# A helical minibinder against a bacterial pyrophosphokinase

The target, bacterial 2-amino-4-hydroxy-6-hydroxymethyldihydropteridine pyrophosphokinase: MVKVIIGLGSNLGNRRQNIQQGLKHLTEAGVKIIKISSYLKNPAAEGTAGGKFLNAAVLAETDLEPEPLLTLLHDIEKDSGRPQPHQPKEARILDLDIIYYADRIIDKPDLQIPHPRRLQRRFVMKPAAEAAPDFCDPVLKKPLKDVVRPFQGR

The starting 69-residue minibinder: SLEEALEEAREDYIGAVEAAVDQFQLQAKGASPEERRRYRRDLVEKLRGAHRKYVKTLEEIIREWEASQ

Backbone model:
């Protein structure tokens, strides 16, 4: 098994319950959850449909390779009800993202690890560092507790 | 503003408590009695930590507000 960090977000319906269901589905698929971050309320960006996001990150272990893991995350999102064509694009019951997959760096059109916008997103990095402060960012080569330091107080 | 800082502190506390409870429920399902005792102890430690952080944050907020008067 390898260590991964998965981001979770919801801005529609019962957001905590949506996150709980995502965690349950991950466990049922054999992803071993080690630590769940505190849930963080995050204002919706200007122009984003829905209300405030509820965000979390988990440190977990998996035997799945990066692409099967991504497929699993997409399947879980689909099971929780992806927006229909007539719904706003940003209206998501549950978003799941791979933030880190061990020390891997992957840059494919459909799969980018570490998450390419993680460093611009407090709602990604603050929960990730809480769940896994000693995890090493493979690009920056430092632990997440040091990566997130600029986001403190924001 | 003082009100905004207090509201944010409360929301952070609630998020920590809810996540700790959800982790316990996830781990405790199907756990052996020994594992469940360990997970319960972990939950209690997380709840105590969340409370201590909340109180410390409130003290800092009040101190900063007083300094701005």
């Amino acid at each position: 098994m390898v260590k991964v960090i998965i981001g979770l977000g919801s801005n529609l319906g019962n957001r905590r319950q949506n996150i709980q269901q995502g965690l349950k589905h991950l466990t049922e698929a054999g992803v071993k959850i080690i630590k769940i971050s505190s849930y963080l309320k995050n204002p919706a960006a200007e122009g984003t449909a829905g209300g405030k996001f509820l965000n979390a990150a988990v440190l977990a272990e998996t035997d799945l390779e990066p692409e099967p893991l991504l497929t699993l995350l997409h399947d879980i999102e689909k099971d929780s009800g992806r927006p229909q064509p007539h719904q706003p694009k940003e209206a998501r019951i549950l978003d799941l993202d791979i933030i880190y997959y061990a020390d891997r760096i992957i840059d494919k059109p459909d799969l980018q690890i570490p998450h390419p916008r993680r460093l611009q997103r407090r709602f990604v990095m603050k929960p990730a560092a809480e769940a896994a402060p000693d995890f090493c960012d493979p690009v920056l080569k430092k632990p997440l507790k040091d990566v997130v330091r600029p986001f403190q107080g924001r | 503003s003082l009100e905004e800082a207090l509201e944010e502190a409360r929301e952070d506390y609630i998020g920590a408590v809810e996540a700790a409870v959800d982790q316990f429920q996830l781990q405790a399902k199907g756990a052996s009695p020994e594992e469940r005792r360990r997970y319960r102890r972990d939950l209690v430690e997380k709840l105590r930590g969340a409370h201590r952080k909340y109180v410390k944050t409130l003290e800092e907020i009040i101190r900063e507000w007083e300094a701005s008067q």

The site combined a target helix (Arg16, Gln20, Leu23) with a stretch of strand and loop from Ile33 to Lys41. The binder lay against it through its first helix, using Glu11, Gly15, Glu18, Ala19, Asp22, Gln23 and Leu26.

All structures and binding effects here were computed, not measured. Each candidate added binder mutations to the working design, meaning the best design up to that point.

## Across the binder's two helices

Predicted binding with p.Gln23Ile and p.Leu26Phe worsened sharply. Binder Gln23 had hydrogen-bonded to the backbone of target Ile34 and Ile36, while binder Leu26 had rested on target Leu23 and Ile33. An isoleucine side chain cannot make those bonds, but with two mutations and no reliable pose, the cause stayed uncertain.

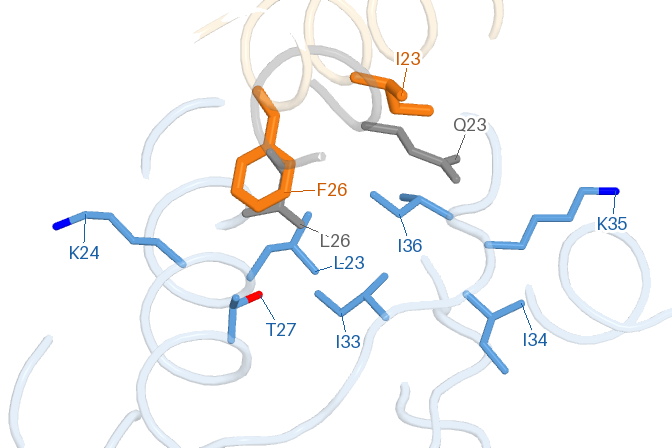
Mutations p.Gln23Ile and p.Leu26Phe near target Leu23, Ile34 and Ile36, with old side chains gray, new ones orange and target residues blue. The close-ups each come from a single predicted structure, whose polar contacts are dashed; a bond that most other predictions lack is treated as absent in the text.

Engagement of the target by the p.Glu18Gln, p.Ala19Gly and p.Arg38Glu candidate was predicted to wane greatly. Binder Gln18 still lay against target Arg16 and Tyr39 but lost the salt bridge to Arg16. Binder Gly19 only grazed the loop where alanine had packed against target Ser38 and Tyr39. Either loss could have mattered; binder position 38 made no lasting contact before or after.

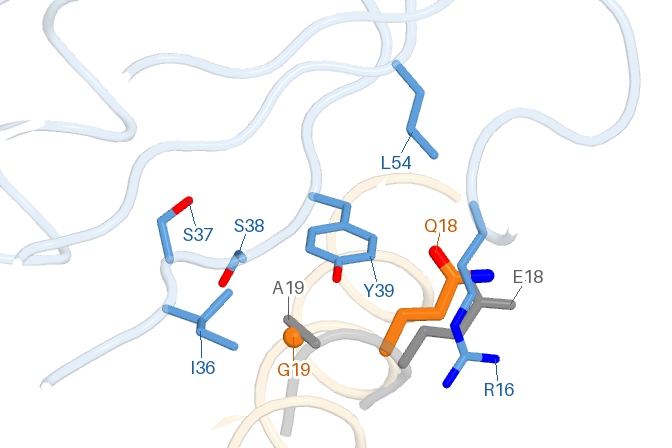
Mutations p.Glu18Gln and p.Ala19Gly beside target Arg16, Ser38 and Tyr39.

The computed outcome of p.Glu11Arg with p.Leu26Lys was a large loss of binding. No dependable pose emerged. Judging from the old contacts, one positive charge would have faced target Lys41 and the other the nonpolar target Leu23 and Ile33, both plausibly unfavorable settings.

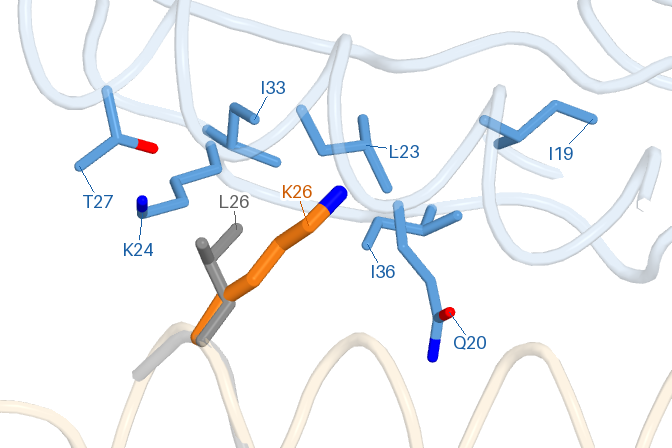
Mutation p.Leu26Lys, laid onto the earlier pose, near target Leu23 and Ile33.

Next came p.Lys46Met, which enhanced predicted binding and entered the working design. On the binder's second helix, Lys46 had made no steady contact, whereas methionine packed against target Lys35, perhaps because it could approach without charge repulsion. Binder Gln27 also gained hydrogen bonds to the backbone of target Ile33 and Ile34, while binder Gln23 lost its bond to Ile34.

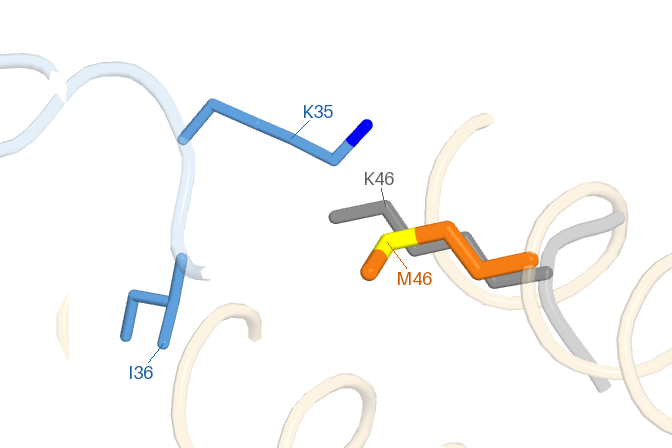
Mutation p.Lys46Met beside target Lys35 and Ile36.

## The hydrophobic patch around target Leu23

With p.Gly15Ser, p.Gln23Asn and p.Leu26Tyr, engagement was expected to fade severely. Binder Gly15 had shared a backbone hydrogen bond with target Tyr39, binder Gln23 had reached the backbone of target Ile36, and binder Leu26 had touched target Leu23. Added bulk or a shorter amide might have spoiled that fit, but the candidate could not be placed reliably.

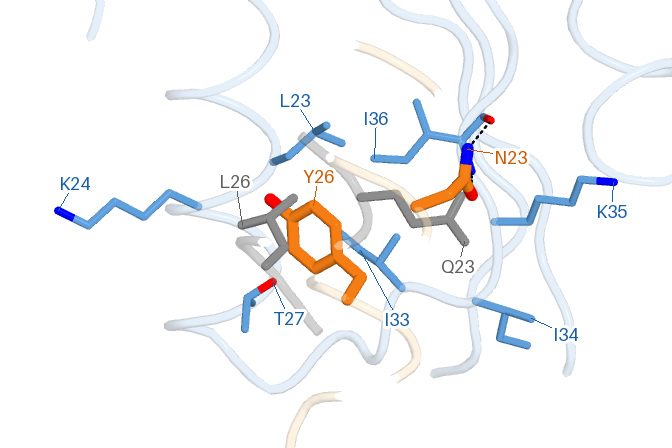
Mutations p.Leu26Tyr and p.Gln23Asn near target Leu23, Ile33 and Ile36.

Modelled binding with p.Leu26Ile held about level. Isoleucine packed against target Leu23 as leucine had, suggesting that the patch accepted either branching pattern at this size. The working design kept leucine.

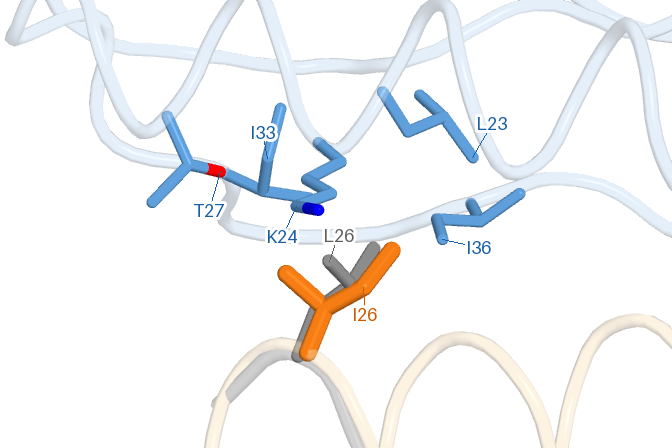
Mutation p.Leu26Ile near target Leu23, Thr27 and Ile33.

Predicted engagement by the p.Glu18Asp, p.Leu26Val and p.Met46Phe candidate waned steeply. Shorter side chains might have strained the salt bridge from binder position 18 to target Arg16 and the packing of position 26 on target Leu23. Phenylalanine also replaced the flexible methionine beside target Lys35. Without a trustworthy pose, these remained possibilities.

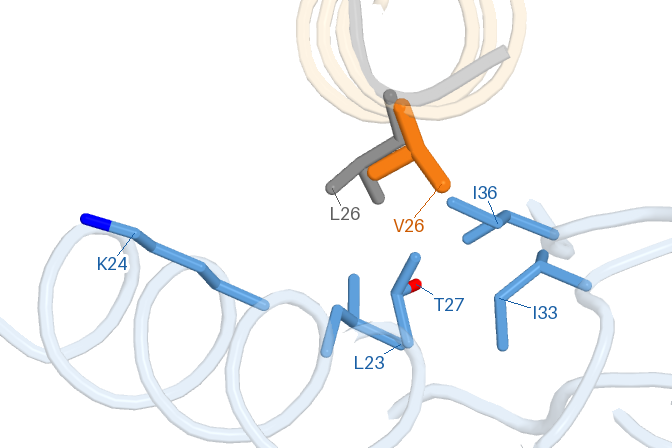
Mutation p.Leu26Val, laid onto the earlier pose, near target Leu23 and Ile33.

The outcome of p.Glu11Arg, p.Ala19Ser and p.Leu26Phe was a loss of predicted binding. Binder Ser19 added a hydrogen bond to the backbone of target Ser37, and binder Phe26 spread over target Gln20, Leu23, Lys24 and Ile33. However, binder Arg11 lost the salt bridge to target Lys41, binder Gln27 its bond to target Ile33, and binder Met46 its packing on target Lys35. The new contacts apparently did not compensate.

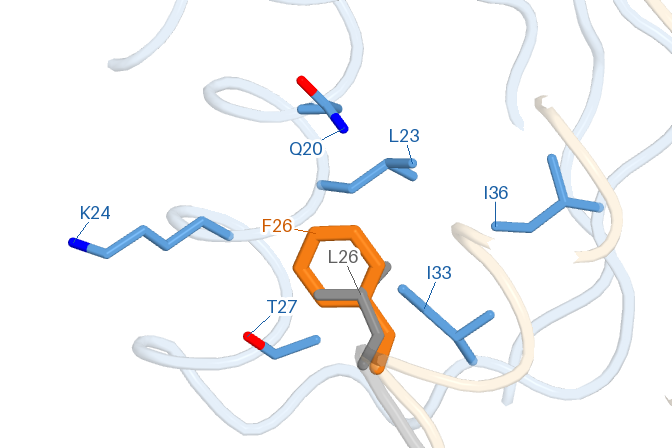
Mutation p.Leu26Phe among target Gln20, Leu23, Lys24 and Ile33.

## From the target's Tyr39 loop to the patch

The next mutation was p.Gly15Thr, and it greatly diminished computed binding. Threonine still hydrogen-bonded to the backbone of target Tyr39 and now packed against that residue, but binder Glu11 stopped packing on target Lys41. A branched side chain where the backbones met probably disturbed the seating of the helix.

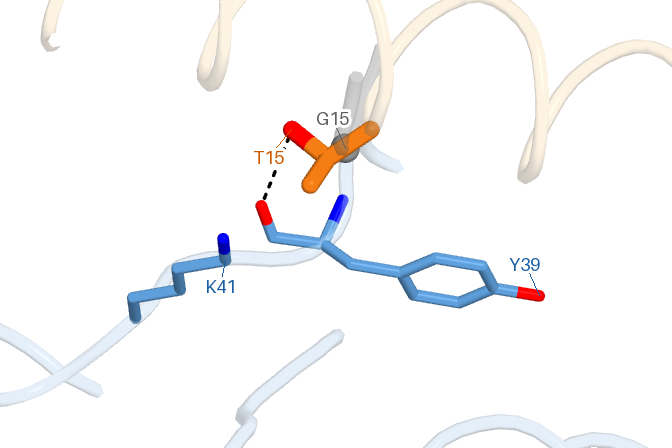
Mutation p.Gly15Thr beside target Tyr39 and Lys41.

The p.Ala19Glu candidate's engagement was predicted to fade drastically. Alanine's methyl group had fitted against target Ser38 and Tyr39. No credible pose was found for glutamate, which was plausibly too long, or too costly to bury as a charge.

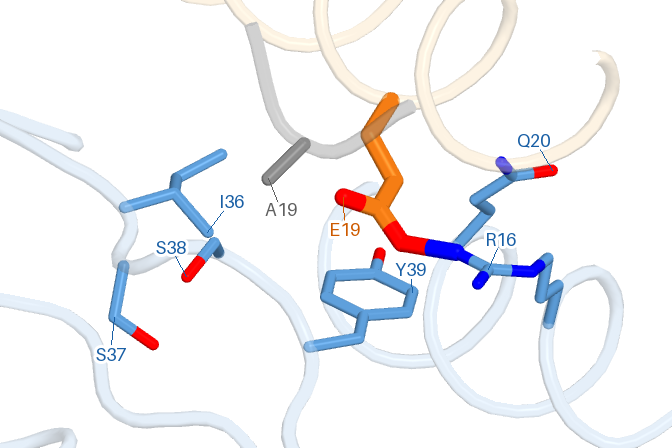
Mutation p.Ala19Glu near target Ser37, Ser38 and Tyr39.

Predicted binding with p.Leu26Trp worsened greatly. Leucine had rested on target Leu23, whereas the tryptophan candidate had no well-defined placement. The large indole ring may have exceeded what the patch could accommodate.

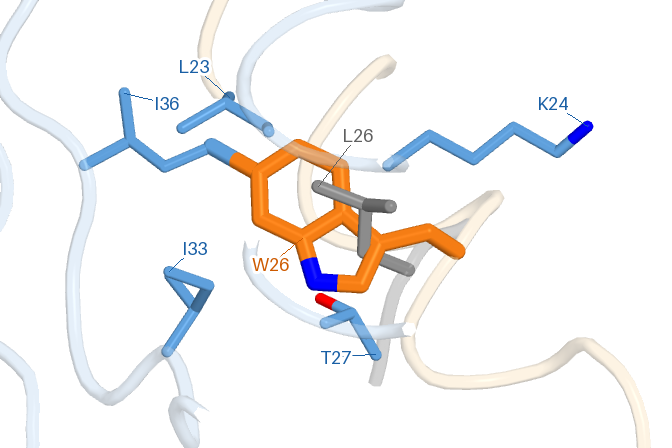
Mutation p.Leu26Trp near target Leu23, Lys24 and Ile33.

Modelled engagement by the p.Gly15Asn, p.Ala19Leu and p.Gln23Glu candidate fell a long way. Two small binder residues facing target Tyr39 grew, and binder position 23 lost the amide that could donate a hydrogen bond to the backbone of target Ile36. Crowding and a missing donor were both plausible, though the pose was too uncertain to tell.

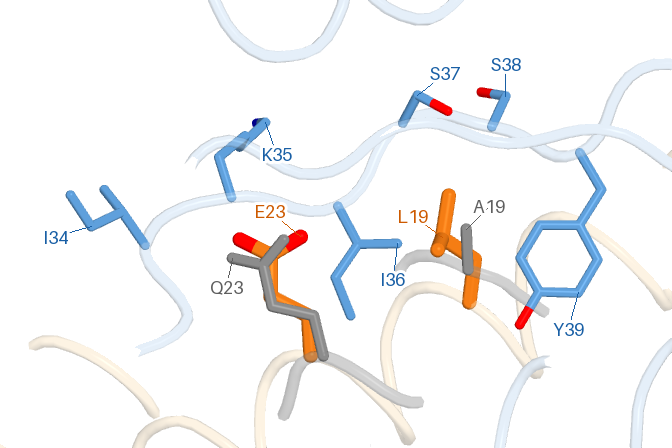
Mutations p.Ala19Leu and p.Gln23Glu along target Ile34 to Tyr39.

## The target's Ile33 strand and its neighbors

The predicted outcome of p.Gln27His with p.Arg63Glu was a gain in binding, and both were carried forward. Binder His27 kept the bond to the backbone of target Ile33 but not Ile34, and binder Met46 stopped packing on target Lys35. Binder position 63, on the second helix, had no stable contact either way. The contacts did not explain this gain.

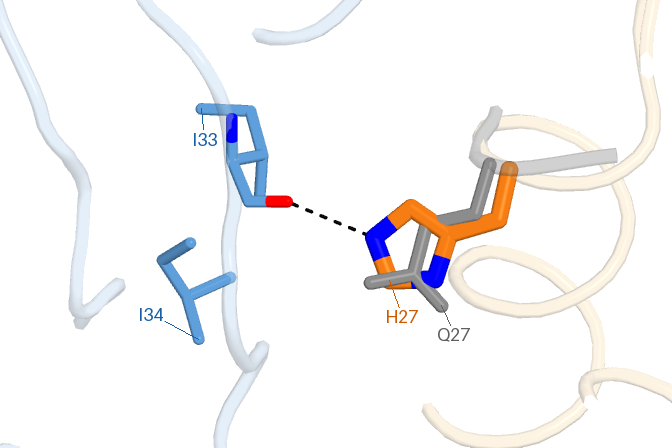
Mutation p.Gln27His beside target Ile33 and Ile34.

Next, p.Ala19Ser was paired with p.Leu26Ile, leaving computed binding essentially unaffected. Serine kept alanine's packing and bonded to the backbone of target Ser37. Binder position 26 switched from target Ile33, its partner in this working design, to target Leu23, and binder His27 gained a bond to the backbone of target Ile34. The extra bonds may only have repaid the cost of shedding water. Neither mutation was kept.

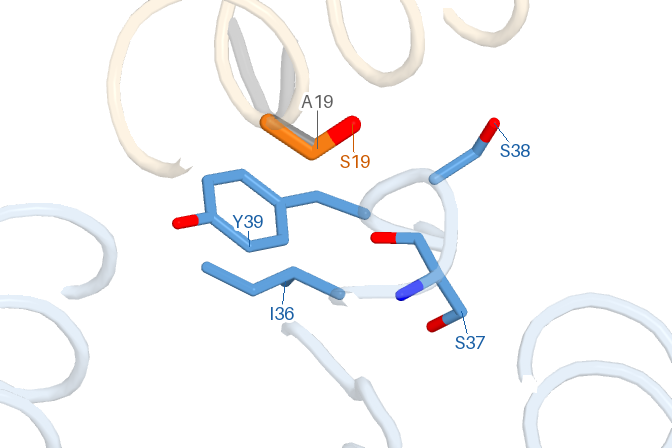
Mutation p.Ala19Ser beside target Ser37, Ser38 and Tyr39.

With p.Leu26Ile alone, engagement was expected to remain steady. Packing again moved from target Ile33 to target Leu23, and the working design stayed as it was. Comparison with the previous candidate suggested that binder Ser19 had been roughly neutral too.

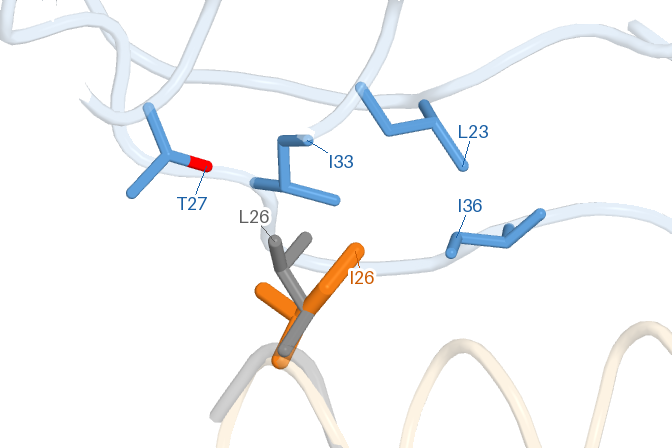
Mutation p.Leu26Ile near target Leu23, Ile33 and Ile36.

Computed binding with p.His27Glu worsened severely. Histidine had bonded to the backbone of target Ile33, but glutamate merely brushed target Ile34. Binder Gln23 regained its bond to that residue's backbone without rescuing the result. Glutamine and histidine can both donate a hydrogen bond and charged glutamate cannot, so binder position 27 probably needed a donor.

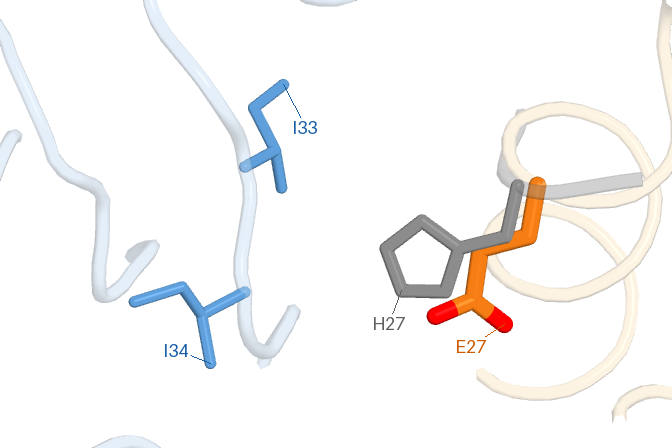
Mutation p.His27Glu beside target Ile33 and Ile34.

## Around target Arg16 and Lys41

The outcome of p.Glu11Asp, p.Val21Glu and p.Leu26Ile was a gain in predicted binding, and all three joined the working design. Binder Val21 had hardly reached target Arg16, whereas Glu21 formed a salt bridge with it, and binder Glu18 added a backbone hydrogen bond to the same arginine. Binder Asp11 preserved the salt bridge to target Lys41, and binder Ile26 packed on target Leu23. The new charge pair was an attractive explanation, but no candidate isolated it.

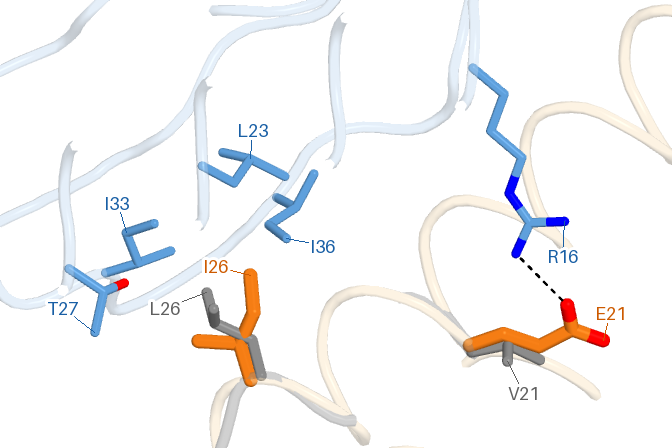
Mutations p.Leu26Ile and p.Val21Glu near target Leu23 and Arg16.

Engagement by the p.Glu18Asp, p.Asp22Asn and p.Ile26Val candidate was predicted to drop heavily. Binder Glu18 and Asp22 had both formed salt bridges with target Arg16, and Asp22 had also hydrogen-bonded to target Gln20 and Tyr39. Shortening one acid and neutralizing the other may have undone this network, while valine offered target Leu23 less surface. No reliable pose was available to check this.

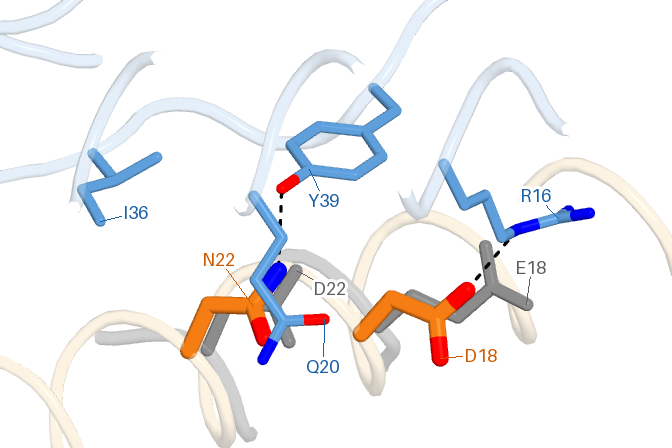
Mutations p.Asp22Asn and p.Glu18Asp near target Arg16, Gln20 and Tyr39.

## The whole interface

The best design overall carried p.Glu11Asp, p.Val21Glu, p.Leu26Ile, p.Gln27His, p.Lys46Met and p.Arg63Glu. Its predicted binding was far better than the starting design's, and its interface was modelled with confidence.

Its sequence: SLEEALEEARDDYIGAVEAAEDQFQIHAKGASPEERRRYRRDLVEMLRGAHRKYVKTLEEIIEEWEASQ

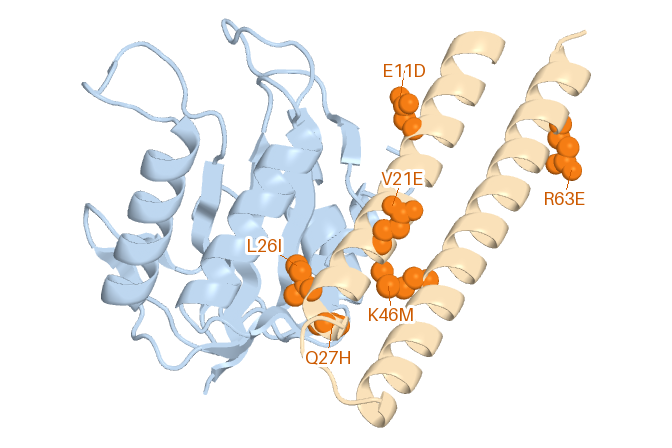
The final complex, with the target pale blue, the binder pale orange and side chains that differ from the start as orange spheres.

The predictions favored a helix that met the target's positive charges with acids: binder Glu18, Glu21 and Asp22 around target Arg16, and aspartate or glutamate at binder position 11 opposite target Lys41. Those positions were only ever changed alongside others, so their separate worth remained unknown. Against the target's Tyr39 loop, small residues were favored, with glycine at binder position 15 and alanine or serine at 19.

Along the target strand, the predictions favored hydrogen-bond donors, namely glutamine at binder position 23 and histidine or glutamine at 27. The patch at target Leu23 and Ile33 suited leucine or isoleucine at binder position 26. Binder Met46 helped when introduced, although its contact did not persist.

On single-mutation evidence, the binder residues to avoid were Thr15, Glu19, Trp26 and Glu27. The predictions also disfavored combinations containing binder Arg11 or Gly19, a shortened or neutralized Glu18, Asn22, a replaced Gln23, or valine, lysine, phenylalanine or tyrosine at 26.